A helical minibinder against COQ7

The site on the bacterial ubiquinone biosynthesis protein COQ7 poses a problem of mixed chemistry. Along its C-terminal helix, aromatic and aliphatic side chains lie beside long, mostly positive ones, so a binder must cover a greasy strip while accommodating the charges that border it.

Target sequence: MRSDQAGETGAVAIYRGILWASKDASIRRFAEHHLLTEQDHLQKIDSVIPAKSRSRLLPLWRAAGFVTGALPSLFGARAIYATIAAVETFVDEHYLQQIERLDRENLFPELRDLLANCREDEIEHKQEAELALGSANHFGLRVWCKIVDFGSRAAVAIERL

Starting binder: NRHERAVVAEVVTTGLATAADIVRDLRSDLRALDADEGIGGEDRERERANLISIATTAVTGILAFNALVAHVVLN

Modelled complex:
């Protein structure tokens, strides 16, 4: 749950970074729509996690998320959509792992349903980004997406401290 | 403690795997560039330098981040 709070905080910041940097009307509609979804997810997760279980690194994740959204926006729409597809792929895997654990333990059905709903929204976001990205495959973009994936995995690991 | 070392190990291992993948991808793109007969010599060398620069910067950044995480967490 702490990593979920960190992840949704980062996701909100990603879309804010995109909105700060991008002037493209289609990208801004994409980002505004998904920002509302991520804010809703964050509120729901915040409402169920105990105060002492909350992340202490939220300002760091806000800063990292903002940069992750703003930086690719300087390079155009394809960079943004590739970034979102990479992030949402990791988020999908992370939520699925948590859901499977909750199902095996048969504990906290309301939490399990919350995570499942969040995951469904993230899969929709991923599919939308992948469709908009098309087949772009530049080396620099591939490297950036690998860095984003590494950063996301590192953040989850660090939150277990 | 053991937990902190385990987290650092996970970050470092993931970073090294990512760096290795970037290098593997660089080698693949360099081979494709060398095989492309449609690009001129000056353009080819400029692109080669660009690909190497991108990969070098990324790998260096990953290694520096790994070192920083290890230092901050274990000290």
């Amino acid at each position: 749950m702490r990593s979920d709070q960190a992840g949704e905080t980062g996701a909100v910041a990603i879309y804010r970074g995109i909105l700060w940097a991008s002037k493209d009307a289609s990208i801004r509609r994409f980002a505004e729509h998904h920002l509302l979804t991520e804010q809703d997810h964050l509120q729901k997760i915040d409402s169920v996690i105990p105060a002492k279980s909350r992340s202490r690194l939220l300002p760091l994740w806000r800063a990292a998320g903002f940069v992750t959204g703003a930086l690719p926006s300087l390079f155009g729409a394809r960079a943004i959509y590739a970034t979102i597809a990479a992030v949402e792929t990791f988020v999908d895997e992370h939520y699925l792992q948590q859901i499977e654990r909750l199902d095996r333990e048969n504990l906290f059905p309301e939490l399990r349903d919350l995570l499942a709903n969040c995951r469904e929204d993230e899969i929709e976001h991923k599919q939308e980004a992948e469709l908009a990205l098309g087949s772009a495959n530049h080396f620099g973009l591939r490297v950036w997406c690998k860095i984003v994936d590494f950063g996301s995995r590192a953040a989850v690991a660090i939150e277990r401290l | 403690n053991r937990h902190e070392r385990a987290v650092v190990a996970e970050v470092v291992t993931t970073g090294l795997a990512t760096a290795a993948d970037i290098v593997r991808d660089l080698r693949s793109d360099l081979r494709a560039l060398d095989a492309d007969e449609g690009i001129g010599g000056e353009d080819r060398e400029r692109e080669r330098a660009n690909l190497i620069s991108i990969a070098t910067t990324a790998v260096t950044g990953i290694l520096a981040f790994n070192a920083l995480v290890a230092h901050v967490v274990l000290n």

The binder has 75 residues and meets the target with two helices. All structures and binding effects here are computed, and only experiments could confirm them.

Round 1 makes T14V, I22V, I54R and V73K in the starting design, and ranks far worse. No reliable complex emerges. In the binder's second helix, I54 normally lies against target F139, G140 and V143, and V73 against L161. Putting charges on these nonpolar patches is a plausible cause, though no substitution is tested alone.

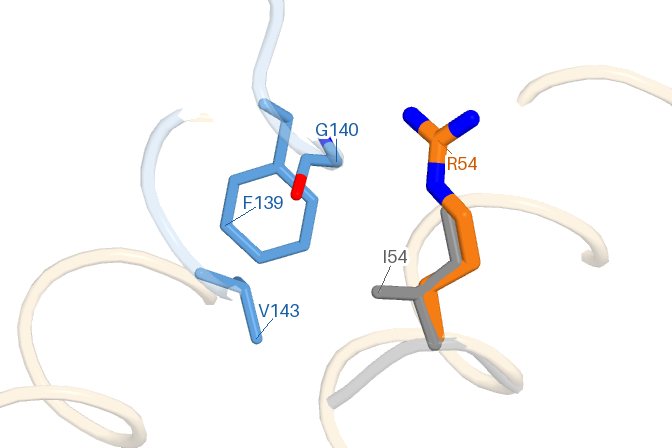
I54R, laid onto the earlier pose near target F139, G140 and V143, with the old side chain gray, the new one orange and target residues blue. Dashes in these pictures mark polar contacts in a single prediction; a bond that most other predictions lack is treated as absent in the text.

Round 2 pairs T18Y with D21S and leaves the ranking essentially unchanged. The first-helix tyrosine keeps threonine's contacts with target K146 and F150, reaches D149, and hydrogen-bonds to R153. Serine trades a salt bridge to K146 for hydrogen bonding. The added contacts bring no net gain, and the start remains the current lead.

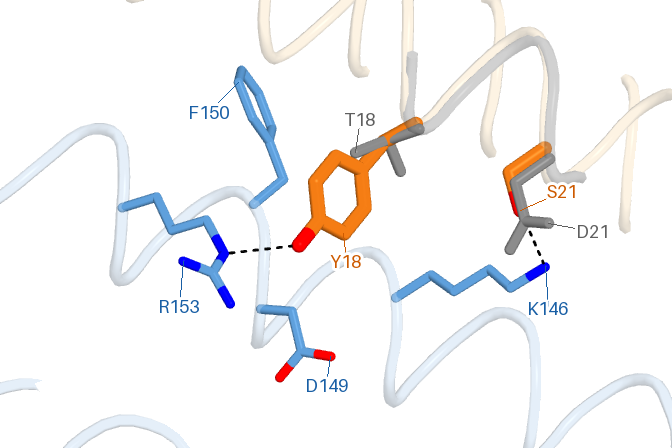
T18Y and D21S with target K146, D149, F150 and R153.

Round 3 tries E10F, G15P, D21E and A55Q, and comes out far behind in the prediction. The binder's placement becomes uncertain. Phenylalanine cannot keep E10's salt bridge to target R160, and proline may distort the first helix, but the blame cannot be divided.

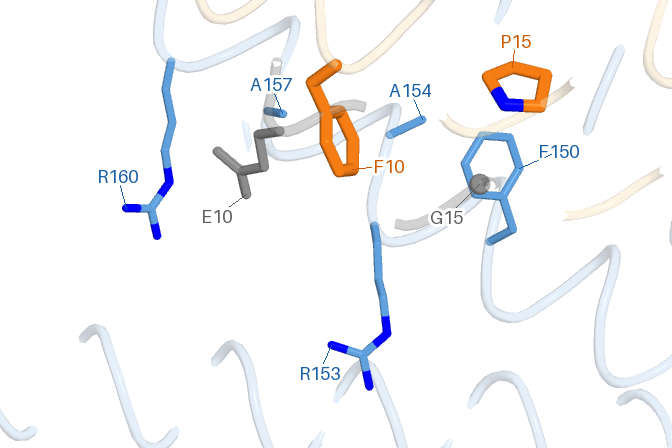
E10F and G15P with target F150, R153, A154, A157 and R160.

Round 4 combines N1S, T18Y, L51S and A55V, and ranks better. Y18 spans target K146 and F150 and now hydrogen-bonds to both D149 and R153, a natural role for a ring tipped with a hydroxyl. Binder S51 and V55 still touch F139, while residue 1 stays out of the interface. A58 and I62 gain contact with target I147, although D25 and D29 lose their salt bridges to R142. Since T18Y brought no gain alongside D21S, the credit belongs to the combination, which becomes the current lead.

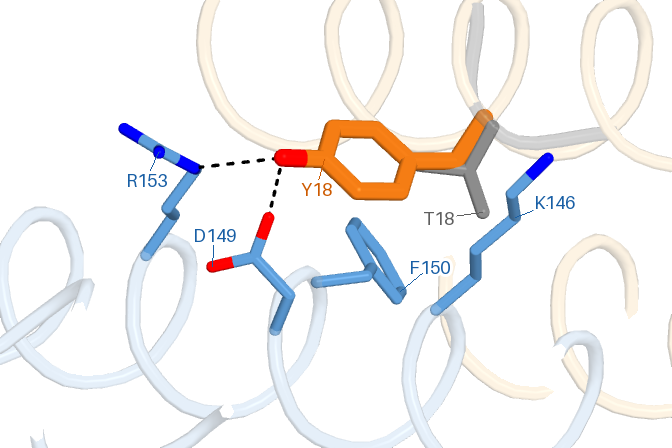
T18Y with target K146, D149, F150 and R153.

With T14V, Y18H, S51D and N66R in round 5, predicted binding is much weaker. The complex cannot be modelled with confidence. Histidine may be too short to reproduce the tyrosine's hydrogen bonds, while aspartate and arginine bring charge near target F139 and F150, respectively.

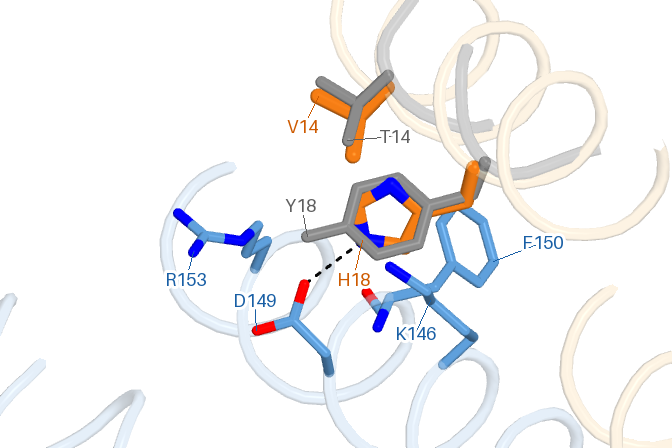
Y18H and T14V with target K146, D149, F150 and R153.

Round 6 introduces V7M and G15M, and ranks far lower. Again the binding arrangement is unresolved. Binder V7 rests against target A157 and L161, and G15 only grazes F150. Both replacements are nonpolar but longer, so crowding is a reasonable guess.

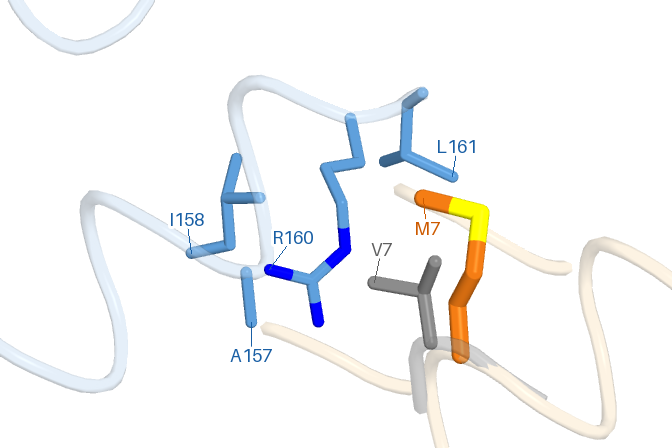
V7M, laid onto the earlier pose, with target A157, I158, R160 and L161.

In round 7, E4K and S53A make no appreciable difference. Lysine has only a glancing contact with target L161, where glutamate lay against it, and binder position 53 has no lasting contact either way. A negative charge at position 4 appears dispensable, but neither substitution is kept.

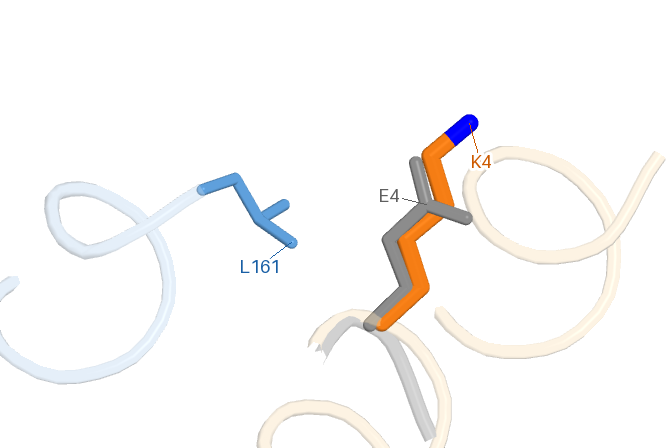
E4K beside target L161.

Round 8, with E10W and T14Y, is expected to hurt. Tryptophan gives up glutamate's contact with target A157 and its salt bridge to R160, finding no steady partner. Y14 keeps F150 but loses R153, and binder V11, Y18 and I62 also shed contacts. The larger rings seem to loosen the fit.

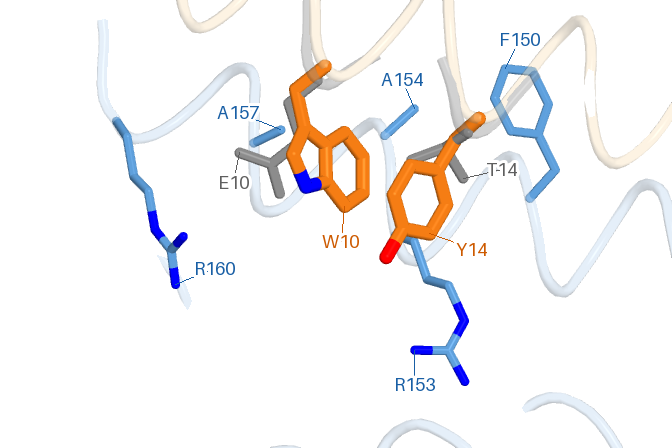
T14Y and E10W with target F150, R153, A154, A157 and R160.

Round 9 makes D21S and N50R, and comes out ahead in the prediction. Serine replaces the salt bridge to target K146 with a hydrogen bond, while binder position 50 remains without a steady partner. K146 evidently accepts a neutral polar neighbor, but these contacts do not explain the gain. Both substitutions enter the current lead.

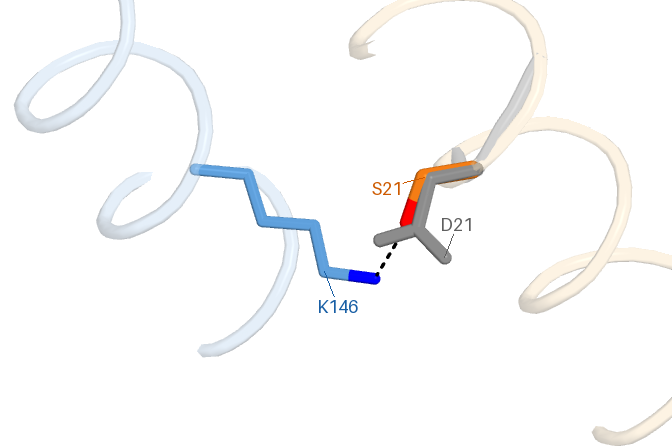
D21S beside target K146.

Round 10 tries E4K and S51L, and ranks about level. Both positions keep their target partners, L161 and F139. Binder V11 regains F150, I54 regains F139 and D29 recovers its salt bridge to R142, yet the fuller interface earns no advantage. The current lead stands.

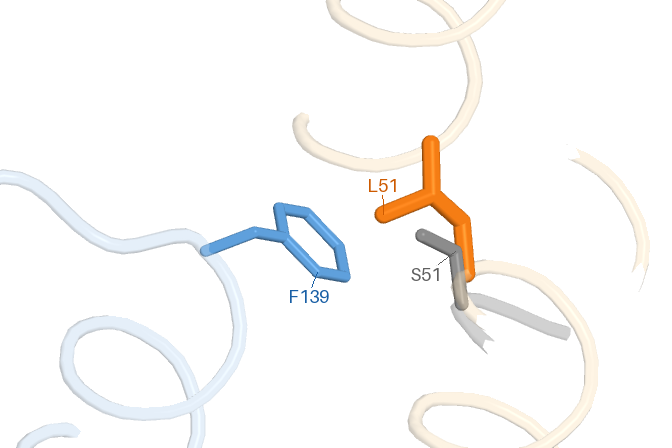
S51L beside target F139.

Round 11 brings V7A, I22V, I62L and F65Y, and ranks far worse. Conservative as these look, they leave no dependable model of the complex. V7A and I22V trim side chains that touch target A157 and V143, I62L alters the branching beside I147 and F150, and F65Y adds a hydroxyl near F150 and A154. Together they suggest that shape matters on this strip.

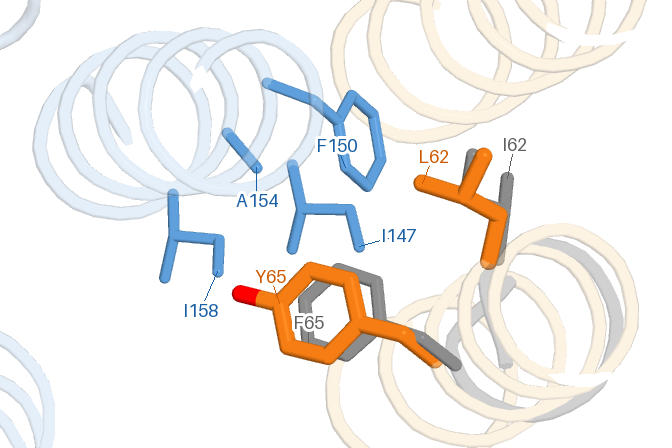
F65Y and I62L with target I147, F150, A154 and I158.

For round 12, E4M and D25E, predicted binding is stronger. Methionine offers target L161 an uncharged, flexible neighbor. Binder D25, which in the current lead forms salt bridges with R142 and K146, becomes a longer glutamate that keeps the first and lies along K146. S21 also settles against K146, while I54 loses G140 and I62 loses I147. Either substitution could be responsible, and both are carried forward.

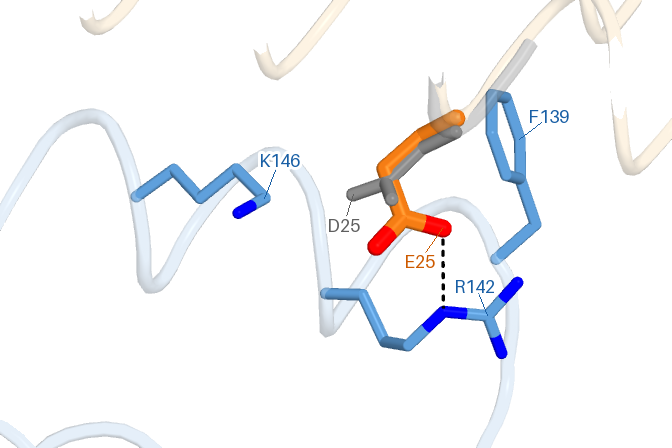
D25E with target F139, R142 and K146.

Round 13 tests E10D and V55M, and the ranking holds roughly steady. Aspartate keeps the salt bridge to target R160 but no longer reaches A157, and methionine takes over valine's contact with F139. With gains and losses elsewhere, the pair looks tolerated, though it is not adopted.

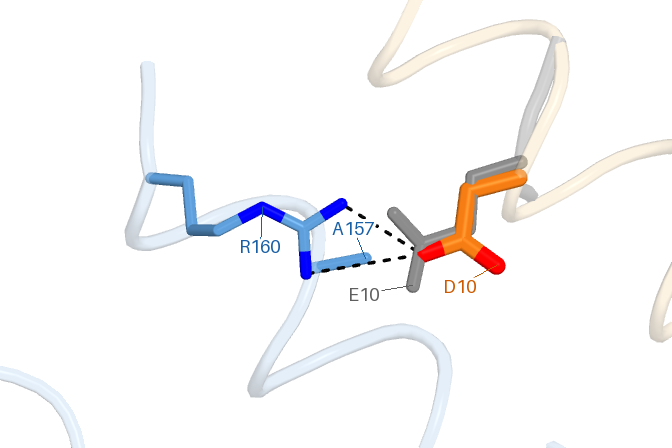
E10D with target A157 and R160.

In round 14, E10D and I22E come out far behind in the prediction. The binder has no well-defined placement. Because E10D was tolerated in the previous round, suspicion falls on I22E, which puts a carboxylate against target V143. The nearby positive K146 apparently cannot compensate.

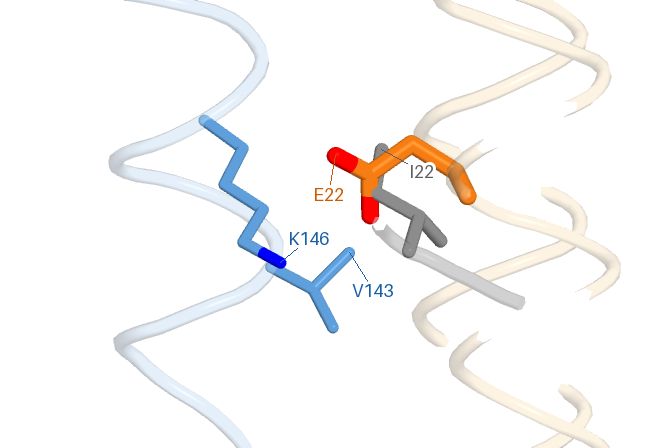
I22E with target V143 and K146.

Round 15 makes Y18R and F65L, and ranks far lower. Arginine forms a salt bridge with target D149 and still touches F150, but it loses the tyrosine's hydrogen bonds and brings positive charge close to R153. Leucine keeps F150 and loses A154. Repulsion and reduced nonpolar coverage may both contribute.

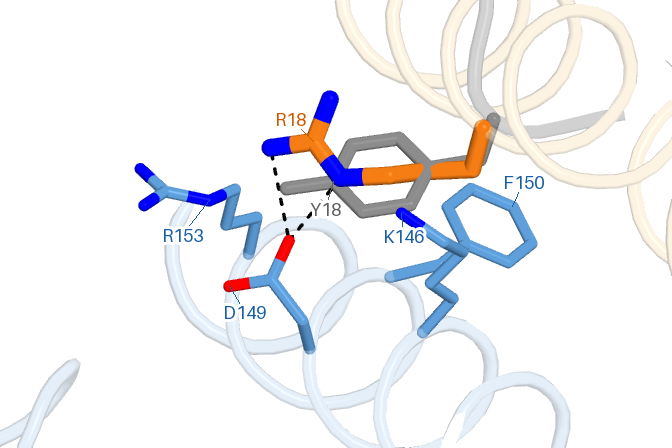
Y18R with target K146, D149, F150 and R153.

Round 16, combining E10Q, G15W, V55Y and I62V, is expected to hurt badly. The prediction yields no trustworthy complex. Glutamine removes the charge paired with target R160, tryptophan and tyrosine add bulk near F150 and F139, and valine shortens a side chain touching F150. Any of these could matter.

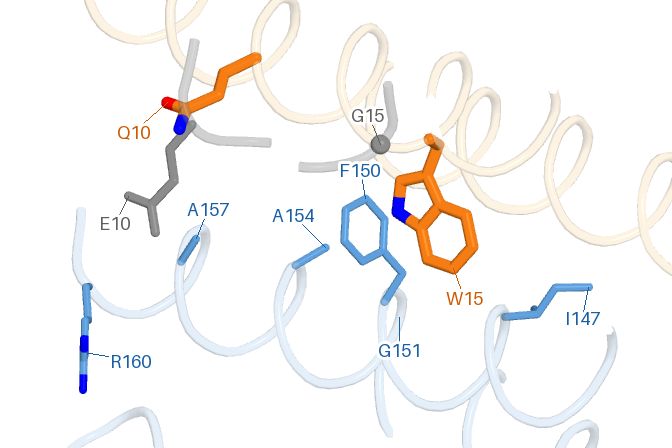
G15W and E10Q with target I147, F150, G151, A154, A157 and R160.

With V11R and D29Y in round 17, predicted binding is much weaker. How the variant would sit is unclear. Binder V11 faces the small target A154, probably a poor place for a long, charged side chain, especially with R153 nearby. The tyrosine beside F139 may also contribute.

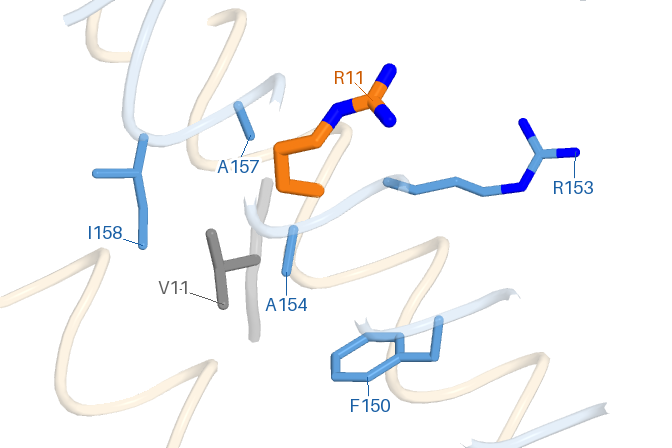
V11R with target F150, R153, A154, A157 and I158.

The best design is the lead from round 12, carrying N1S, E4M, T18Y, D21S, D25E, N50R, L51S and A55V. It ranks far better than the start, and its interface is confidently predicted.

Final binder: SRHMRAVVAEVVTTGLAYAASIVRELRSDLRALDADEGIGGEDRERERARSISIVTTAVTGILAFNALVAHVVLN

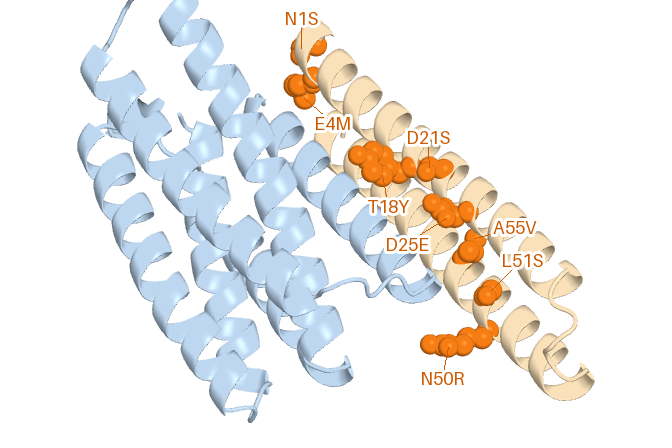
The final complex, with the target pale blue, the binder pale orange and side chains that differ from the start as orange spheres.

The predictions favor a closely fitted nonpolar center: binder V7 and V11 against target A157 and A154, I22 and I54 against V143, and I62 and F65 against F150. Binder G15 is best left small, since every variant replacing it ranks far lower, though always with other substitutions. The ends appear more forgiving, with serine or leucine at 51 and valine or methionine at 55 beside target F139, and methionine at 4 beside L161 in the best design.

Along the charged border, they favor an acidic residue at binder position 10 for target R160, threonine at 14 beside F150 and R153, tyrosine at 18 for D149 and R153, serine at 21 for K146, and glutamate at 25 for R142. They argue against charge on the nonpolar strip, positive charge near R153, and bulky rings at 10, 14 or 15. Because substitutions come in groups, these preferences remain inferences, and extra contacts alone do not guarantee stronger predicted binding.